Engineer: The target is a NifU family protein from a Candidatus Bathyarchaeota archaeon. Its site is a helical surface combining hydrophobic side chains with polar and charged ones.

The target sequence is: MLKEKVMDVLNAIKPFLEAYGNGYSEVNVDLDGNVRIKLKNSCLICKHLITQLLREKVPEVKEVAVS

The starting minibinder, 90 residues long, is: SLEAQLAGMTISEFLMAIGVAQAATLRSPDGDPSYLVAVVRAIAKVNKDKELQEITVDLLEDAKEQLEAAGKLKGAKEVKDFIKEYKANN

Predicted structure:
């Protein structure tokens, strides 16, 4: 349930990340609602965008860490 | 109007707009940041959220640093001057 909502958001923004030459190398959603995402490449705008979008669309998430 | 459309946007939507403008700036041969500056000014007119303002400064600093690394020093200086203006007005 929570991971499905998170993946829906991440898949929706994937084309934007691809325009930056980026993508996800790891996505982890634990039972407490903490989300950890690893990007293929360093990208400050990607990190901020993913964090804000998850908070906006999936208010159930607790911590969001994008590296 | 553009301002009315911008006023209804979320922080993530503003970040996408800034990101498109940043990418265009970094791809341009001379690193001219005029479009990036115009987008940030337009957002600043309609949204006063402190978190968005802080992220915006981070992204402008990042754009400046990438322009410097690419040797596009005139563009980098223009971004540096704009960061100073932005902080003074926001």
């Amino acid at each position: 349930m929570l991971k499905e909502k998170v993946m829906d958001v991440l898949n929706a923004i994937k084309p934007f990340l691809e325009a930056y030459g980026n993508g996800y190398s790891e996505v982890n959603v634990d039972l407490d609602g903490n989300v950890r995402i690893k990007l293929k490449n360093s990208c400050l705008i990607c990190k901020h965008l993913i964090t804000q979008l998850l908070r906006e669309k999936v208010p159930e998430v607790k911590e969001v860490a994008v590296s | 109007s553009l301002e009315a459309q911008l006023a209804g946007m979320t922080i993530s939507e503003f970040l996408m707009a800034i990101g498109v403008a940043q990418a265009a700036t970094l791809r341009s041969p001379d690193g001219d940041p005029s479009y990036l500056v115009a987008v940030v000014r337009a957002i600043a007119k309609v949204n006063k959220d402190k978190e968005l303002q802080e992220i915006t400064v981070d992204l402008l600093e990042d754009a400046k640093e990438q322009l410097e690394a690419a040797g596009k020093l005139k563009g980098a200086k223009e971004v540096k001057d704009f960061i100073k203006e932005y902080k003074a007005n926001n």

How do they meet?

Analyst: Every structure and effect on binding here is computed, not measured. The binder's helix 2 lays Leu15 and Met16 around target Leu49, while its first turn and the preceding loop hydrogen-bond to target Glu56. Helix 4 sets Leu59 against target Leu44 and Ile45, and Glu51 beside target Gln52 and Arg55. Each variant is made from the best design so far, the reference, and compared with it.

Engineer: What happens with alanine in place of both Ser12 and Gly19?

Analyst: The pair is expected to reduce affinity. In helix 2, Ala12 keeps the backbone hydrogen bond to target Glu56 but loses the hydroxyl's bond. Binder position 19 trades a backbone hydrogen bond to target Tyr20 for contact with target Phe16 and Ile45. Either loss could matter, and the start remains the reference.

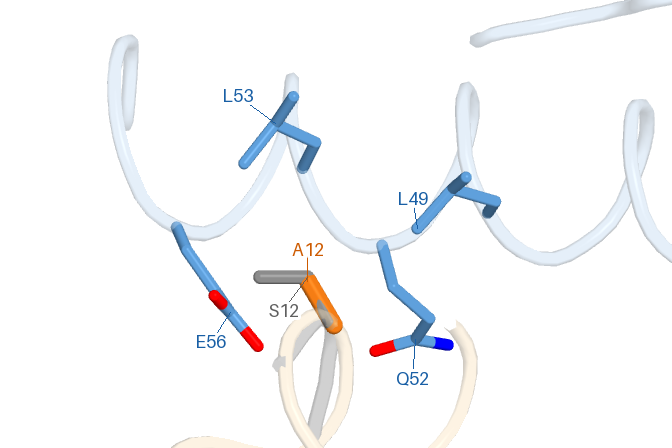
Alanine in place of Ser12, with the old side chain gray, the new one orange, and target Leu49, Gln52, Leu53 and Glu56 blue. The close-ups each come from a single predicted structure, whose polar contacts are dashed; only those that persist from model to model count as bonds in the text.

Engineer: And glutamine in place of Glu51, with phenylalanine in place of Leu59?

Analyst: That variant is strongly disfavored by the calculation, which cannot place it reliably on the target. Glutamine lacks the charge for a salt bridge to target Arg55, and a rigid ring may fit poorly against target Leu44 and Ile45, but there are no dependable new contacts to confirm either idea.

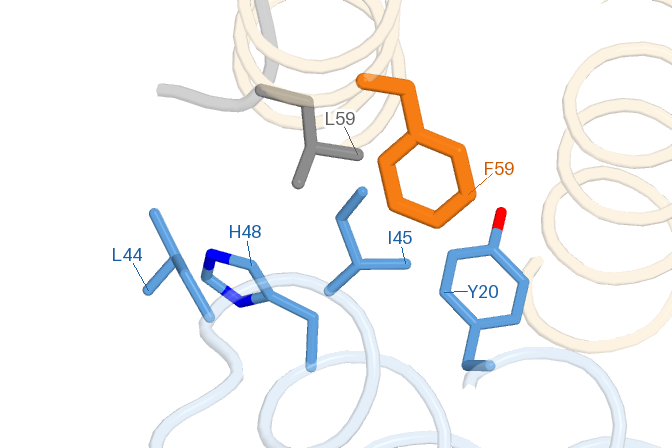
Phenylalanine in place of Leu59, with target Tyr20, Leu44, Ile45 and His48.

Engineer: What about methionine in place of Gln22, glutamate in place of Ala23 and serine in place of Asn47?

Analyst: Together they are predicted to be beneficial, and this becomes the reference. In helix 2, Ala23 only grazes target Tyr20, whereas the longer glutamate rests against it. Met22 gives up glutamine's faint contact with target Tyr20 and Ile45, and loop position 47 has no lasting contact either way. The tyrosine packing may help, though no substitution is isolated.

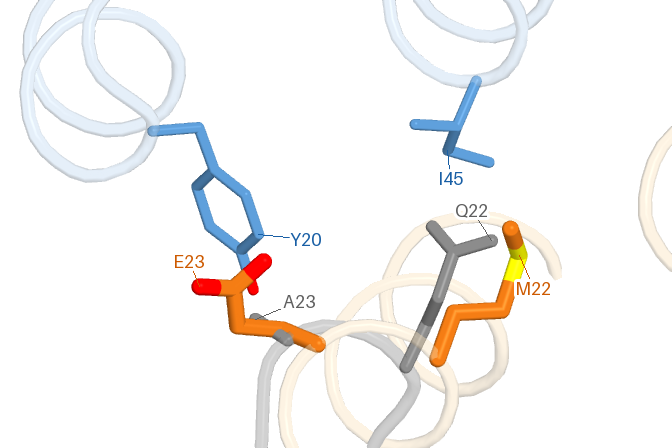
Glutamate in place of Ala23 and methionine in place of Gln22, with target Tyr20 and Ile45.

Engineer: How does tyrosine in place of Leu59 fare, with leucine in place of Asp62?

Analyst: It is much less likely to bind, by the model. Tyr59 hydrogen-bonds to the backbone of target Ile45 and reaches target His48, but leaves target Leu44. Leu62 keeps its contact with that leucine and, like binder Met22, now touches target Ile45. These added contacts do not explain the decline.

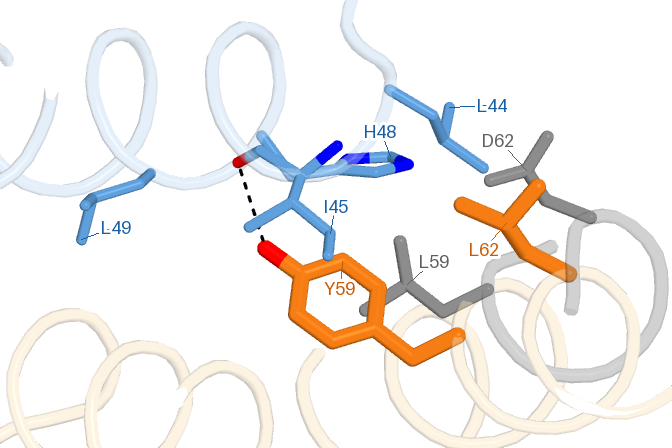
Tyrosine in place of Leu59 and leucine in place of Asp62, with target Leu44, Ile45, His48 and Leu49.

Engineer: Aspartate in place of Glu51, and threonine in place of Ile55?

Analyst: These are predicted to be neutral, so the reference stands. On helix 4, the shorter aspartate loses the hydrogen bond to target Gln52 and the salt bridge to target Arg55. Thr55 still touches target His48 but no longer Gln52. The lost interactions apparently contribute little.

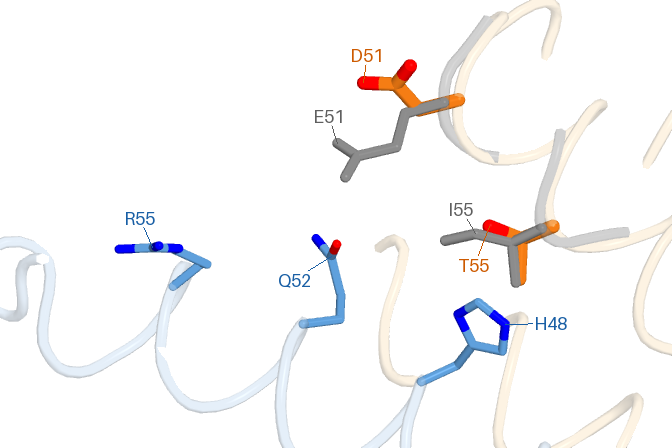
Threonine in place of Ile55 and aspartate in place of Glu51, with target His48, Gln52 and Arg55.

Engineer: Suppose we have alanine in place of Ser12, aspartate in place of Leu59 and glycine in place of Asp62?

Analyst: The combination is predicted to be deleterious. The binder sits differently, and these positions lose their hold on target Leu53, Glu56, Leu44 and Ile45. A carboxylate is a poor partner for hydrophobic side chains, and glycine can loosen a helix, so the helix 4 substitutions are plausible causes.

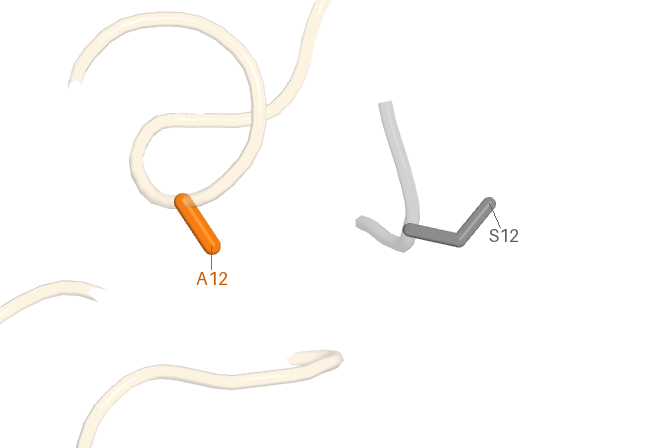
Alanine in place of Ser12, with the old binder laid onto the new pose and no target residue near enough to draw.

Engineer: What of lysine in place of Met9, with alanine in place of Glu23?

Analyst: This is expected to enhance affinity, and both are carried forward. The restored Ala23 now lies against target Tyr20, so that contact does not require glutamate. Loop position 9 makes no persistent contact before or after. Elsewhere, binder Ser12 gains packing with target Gln52, and binder Arg27 hydrogen-bonds to the backbone of target Ala19, suggesting that helix 2 settles more closely.

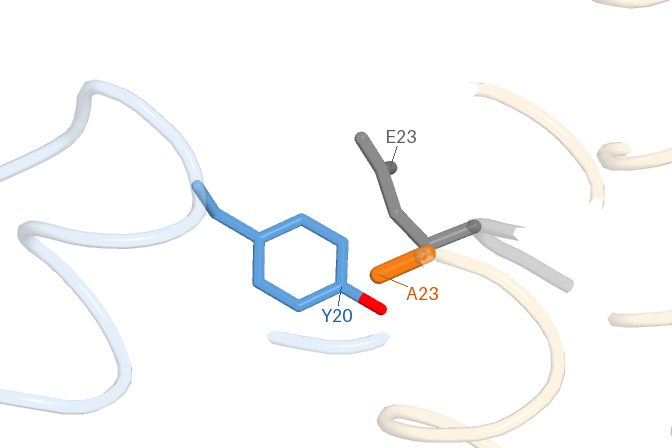
Alanine in place of Glu23, with target Tyr20.

Engineer: And histidine in place of Glu51, with glutamate in place of Asp58?

Analyst: The calculation favors neither this variant nor the reference, which stays. His51 loses the salt bridge to target Arg55 and only brushes target Gln52, while the longer Glu58 reaches target His48 with a hydrogen bond. Binder Thr10 also stops packing against target Glu56. These changes may cancel, or each may be minor.

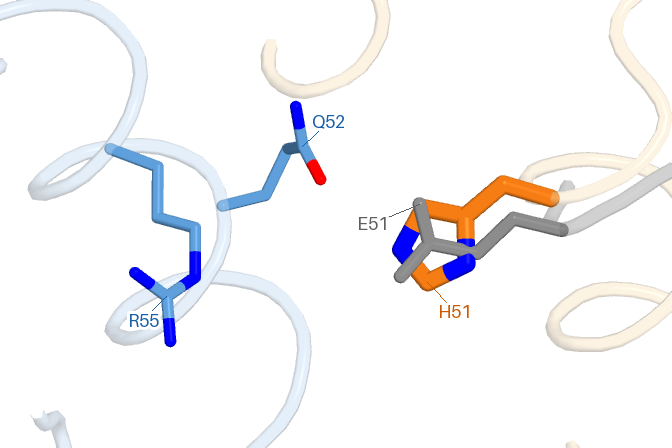
Histidine in place of Glu51, with target Gln52 and Arg55.

Engineer: What does serine in place of Thr10 do, alongside valine in place of Ile55?

Analyst: The variant is favored by the calculation and becomes the reference. Both smaller residues keep a partner: Ser10 hydrogen-bonds to target Glu56, and Val55 touches target His48. Binder Val20 now meets target Phe16, and the Ala23 backbone bonds to target Tyr20, although Glu51 loses its bond to target Gln52. The benefit may come indirectly, through the seating of helix 2.

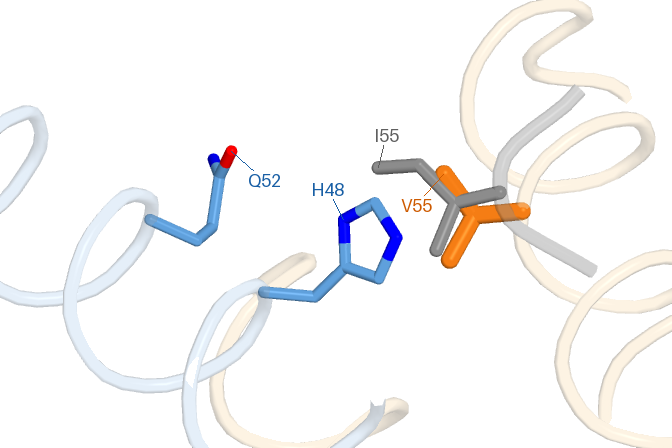
Valine in place of Ile55, with target His48 and Gln52.

Engineer: How about alanine in place of Ser12, with methionine in place of Ala23?

Analyst: This one is more likely to bind, by the model, and both substitutions are kept. Ala12 loses the hydroxyl's bond to target Glu56 but retains the backbone bond and its packing against target Gln52 and Leu53. Met23 lies on target Tyr20 without the earlier backbone bond, and binder Val20 leaves target Phe16. Methionine may cover the tyrosine ring better, but the contacts alone do not account for the gain.

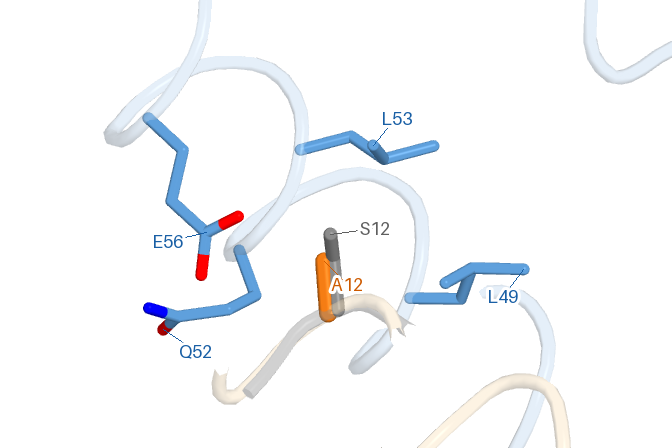
Alanine in place of Ser12, with target Leu49, Gln52, Leu53 and Glu56.

Engineer: Phenylalanine in place of Leu59, with glycine in place of Asp62?

Analyst: They are expected to reduce affinity sharply, and no trustworthy bound arrangement emerges. In the reference, both positions touch target Leu44. Phenylalanine at 59 has now fared badly with different companions, which suggests a poor fit for the ring, though glycine may also weaken helix 4.

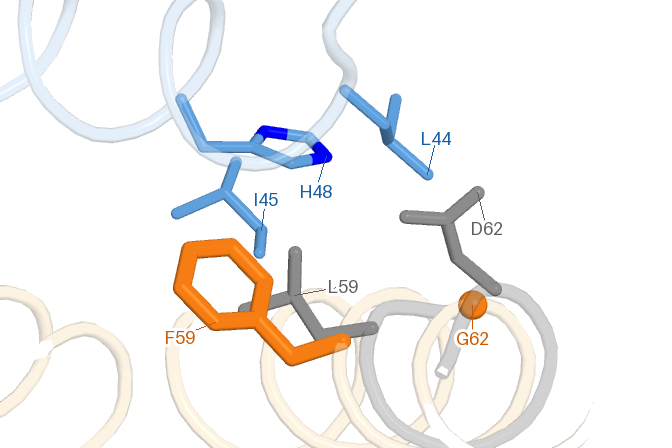
Phenylalanine in place of Leu59 and glycine in place of Asp62, with target Leu44, Ile45 and His48.

Engineer: What follows from leucine in place of Ser10 and glycine in place of Asp58?

Analyst: That is predicted to be highly deleterious. The binder shifts to another pose, with Leu10 against target Ile45 and the serine's hydrogen bond to target Glu56 gone. Asp58 has only a glancing contact with target Leu44 to lose, so I suspect the missing hydroxyl or a more flexible helix 4.

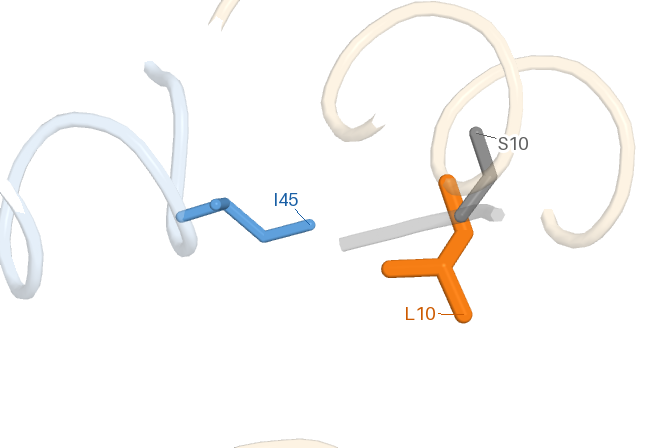
Leucine in place of Ser10, with target Ile45 and the old binder laid onto the new pose.

Engineer: And tyrosine in place of Met23, with methionine in place of Leu59?

Analyst: The calculation strongly disfavors them. Both keep their old partners, with Tyr23 adding target Ala19 and Met59 adding target His48. Binder Glu51 regains its bond to target Gln52, but Arg27 loses its bond to the backbone of target Ala19. That loss, or the loss of leucine's branched shape, may outweigh the additions.

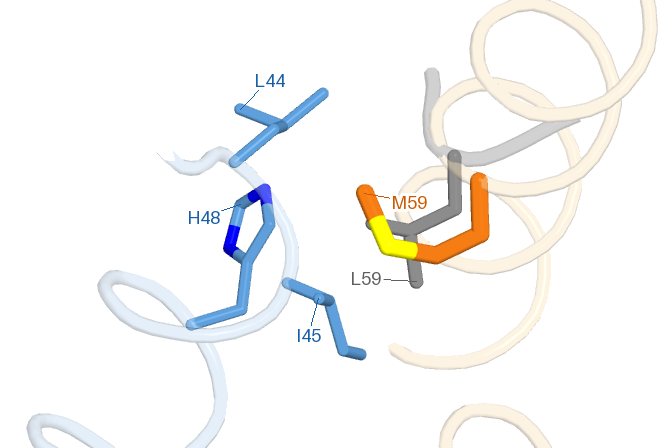
Methionine in place of Leu59, with target Leu44, Ile45 and His48.

Engineer: What about glutamine in place of Ala12 and phenylalanine in place of Met16?

Analyst: The variant is far less likely to bind, by the model. The new ring keeps contact with target Phe16 and Leu49 and adds target Ile13. Gln12 touches target Glu56, but the hydrogen bonds to that glutamate from binder Ser10 and the backbones of positions 11 and 12 disappear. Extra bulk at either position may push the start of helix 2 out of alignment.

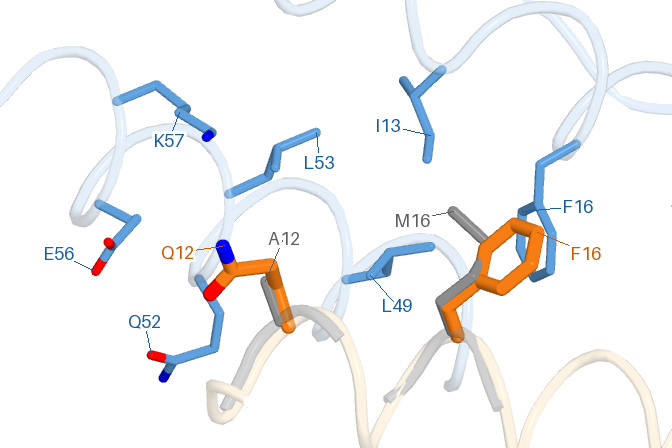
Glutamine in place of Ala12 and phenylalanine in place of Met16, with target Ile13, Phe16, Leu49, Gln52, Leu53 and Glu56.

Engineer: Glycine in place of Ala12, with tyrosine in place of Leu59?

Analyst: A large reduction in affinity is expected. Gly12 keeps its backbone bond to target Glu56 but has no methyl group to rest on target Gln52 and Leu53. Tyr59 again bonds to the backbone of target Ile45 and abandons target Leu44. Binder Asp62 also leaves that leucine, and Gly19 loses its bond to target Tyr20, so both helices seem disturbed.

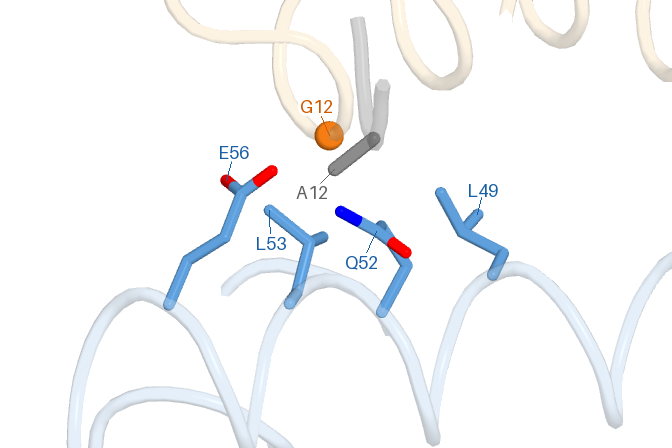
Glycine in place of Ala12, with target Leu49, Gln52, Leu53 and Glu56.

Engineer: How does histidine in place of both Ser10 and Ala12 fare, with methionine in place of Leu15?

Analyst: The set is predicted to be severely deleterious, leaving the binder's placement uncertain. In the reference, the small residues sit by target Glu56, and Leu15 nestles among target Ile45, His48, Leu49 and Gln52. Crowding is plausible, but cannot be assigned to one substitution.

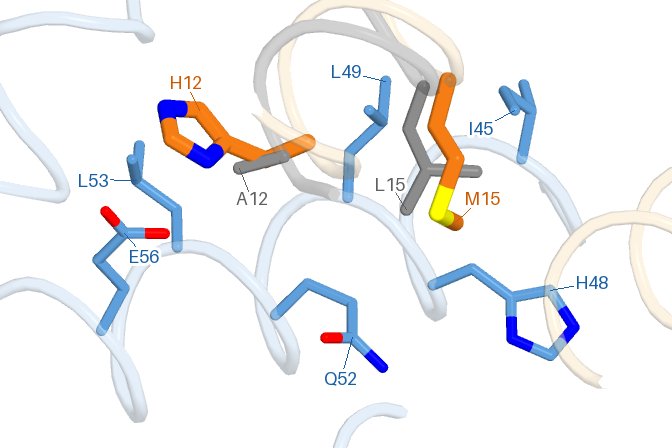
Histidine in place of Ala12 and methionine in place of Leu15, with target Ile45, His48, Leu49, Gln52, Leu53 and Glu56.

Engineer: And alanine in place of Leu15, with aspartate in place of Glu51?

Analyst: These are heavily disfavored by the calculation, which finds no convincing way to seat the binder. Aspartate at 51 also appears in an earlier neutral variant, so suspicion falls on Ala15. It probably leaves a gap where leucine fills the space between target Ile45, His48, Leu49 and Gln52.

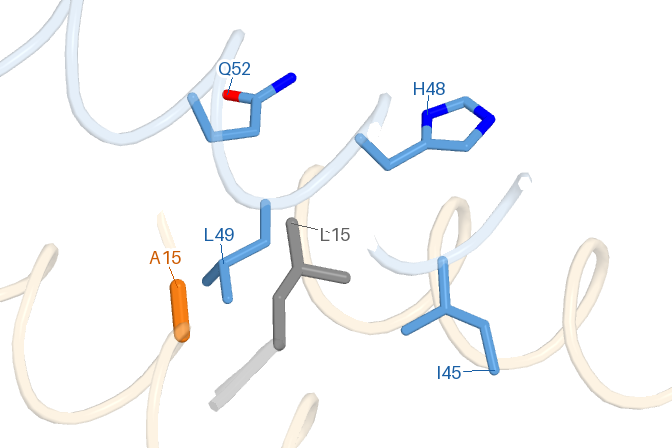
Alanine in place of Leu15, with target Ile45, His48, Leu49 and Gln52.

Engineer: What happens with threonine in place of Ser10 and serine in place of Ala12?

Analyst: Affinity is expected to stay about the same, and the reference is unchanged. Thr10 preserves the hydrogen bond to target Glu56. Ser12 adds a hydroxyl bond to that glutamate while losing contact with target Gln52. Either pair of small residues seems to suit this spot.

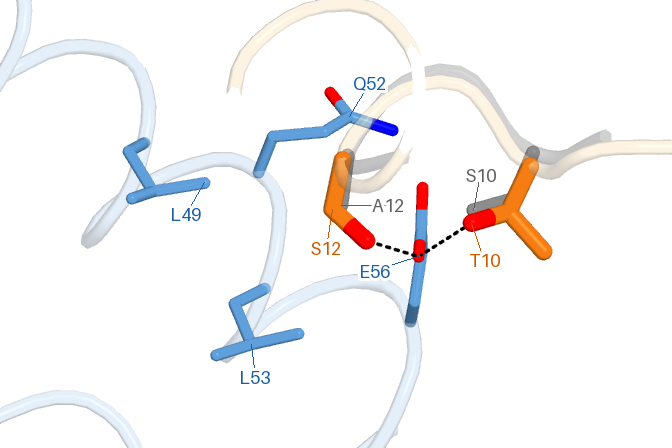
Serine in place of Ala12 and threonine in place of Ser10, with target Leu49, Gln52, Leu53 and Glu56.

Engineer: And arginine in place of Ser10, with methionine in place of Arg27?

Analyst: This variant is much less likely to bind, by the model. Despite its complementary charge, Arg10 merely skims target Glu56, losing serine's hydrogen bond. Met27 cannot replace arginine's bond to the backbone of target Ala19. Both ends of helix 2 lose a polar attachment, and either loss could be responsible.

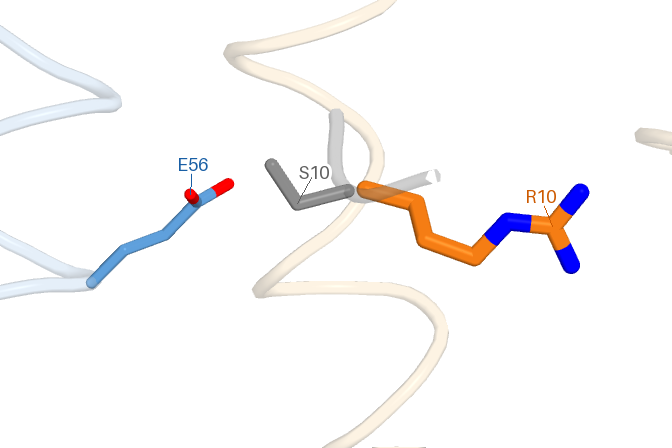
Arginine in place of Ser10, with target Glu56.

Engineer: Which design comes out best overall?

Analyst: The one carrying Lys9, Ser10, Ala12, Met22, Met23, Ser47 and Val55. It is strongly favored over the start by the calculation, and its interface is predicted with confidence.

Its sequence is: SLEAQLAGKSIAEFLMAIGVAMMATLRSPDGDPSYLVAVVRAIAKVSKDKELQEVTVDLLEDAKEQLEAAGKLKGAKEVKDFIKEYKANN

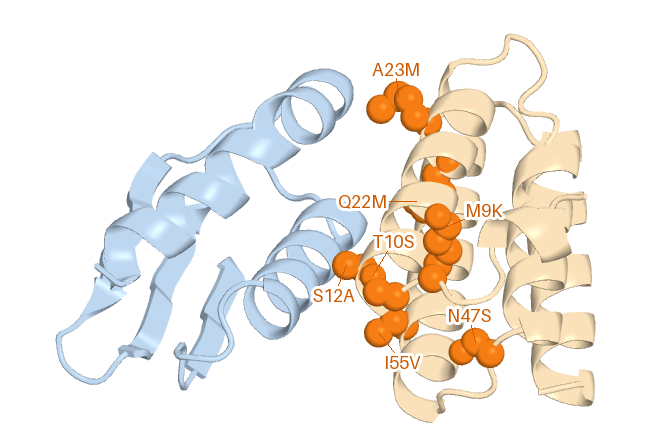
The whole final complex, with the target pale blue, the binder pale orange and side chains that differ from the start as orange spheres.

Engineer: So what does this target want from a binder?

Analyst: The substitutions come in groups, so preferences at single positions are inferences. The predictions favor an aliphatic core: binder Leu15 among target Ile45, His48, Leu49 and Gln52, Met16 against target Phe16 and Leu49, and Leu59 against target Leu44 and Ile45.

Around target Glu56, they favor serine or threonine at binder position 10 and alanine or serine at 12, which let the backbone at the start of helix 2 hydrogen-bond to the carboxylate. Farther along, the favored design has Gly19 and Met23 by target Tyr20, and Arg27 reaching the backbone of target Ala19. Binder positions 51 and 55 look more tolerant: the salt bridge appears dispensable, and valine suffices against target His48.

The predictions argue against bulky residues at binder positions 10 and 12, shrinking Leu15, and putting glycine into helix 4. Every variant replacing Leu59, whether with an aromatic residue, methionine or aspartate, is disfavored, even when it adds contacts.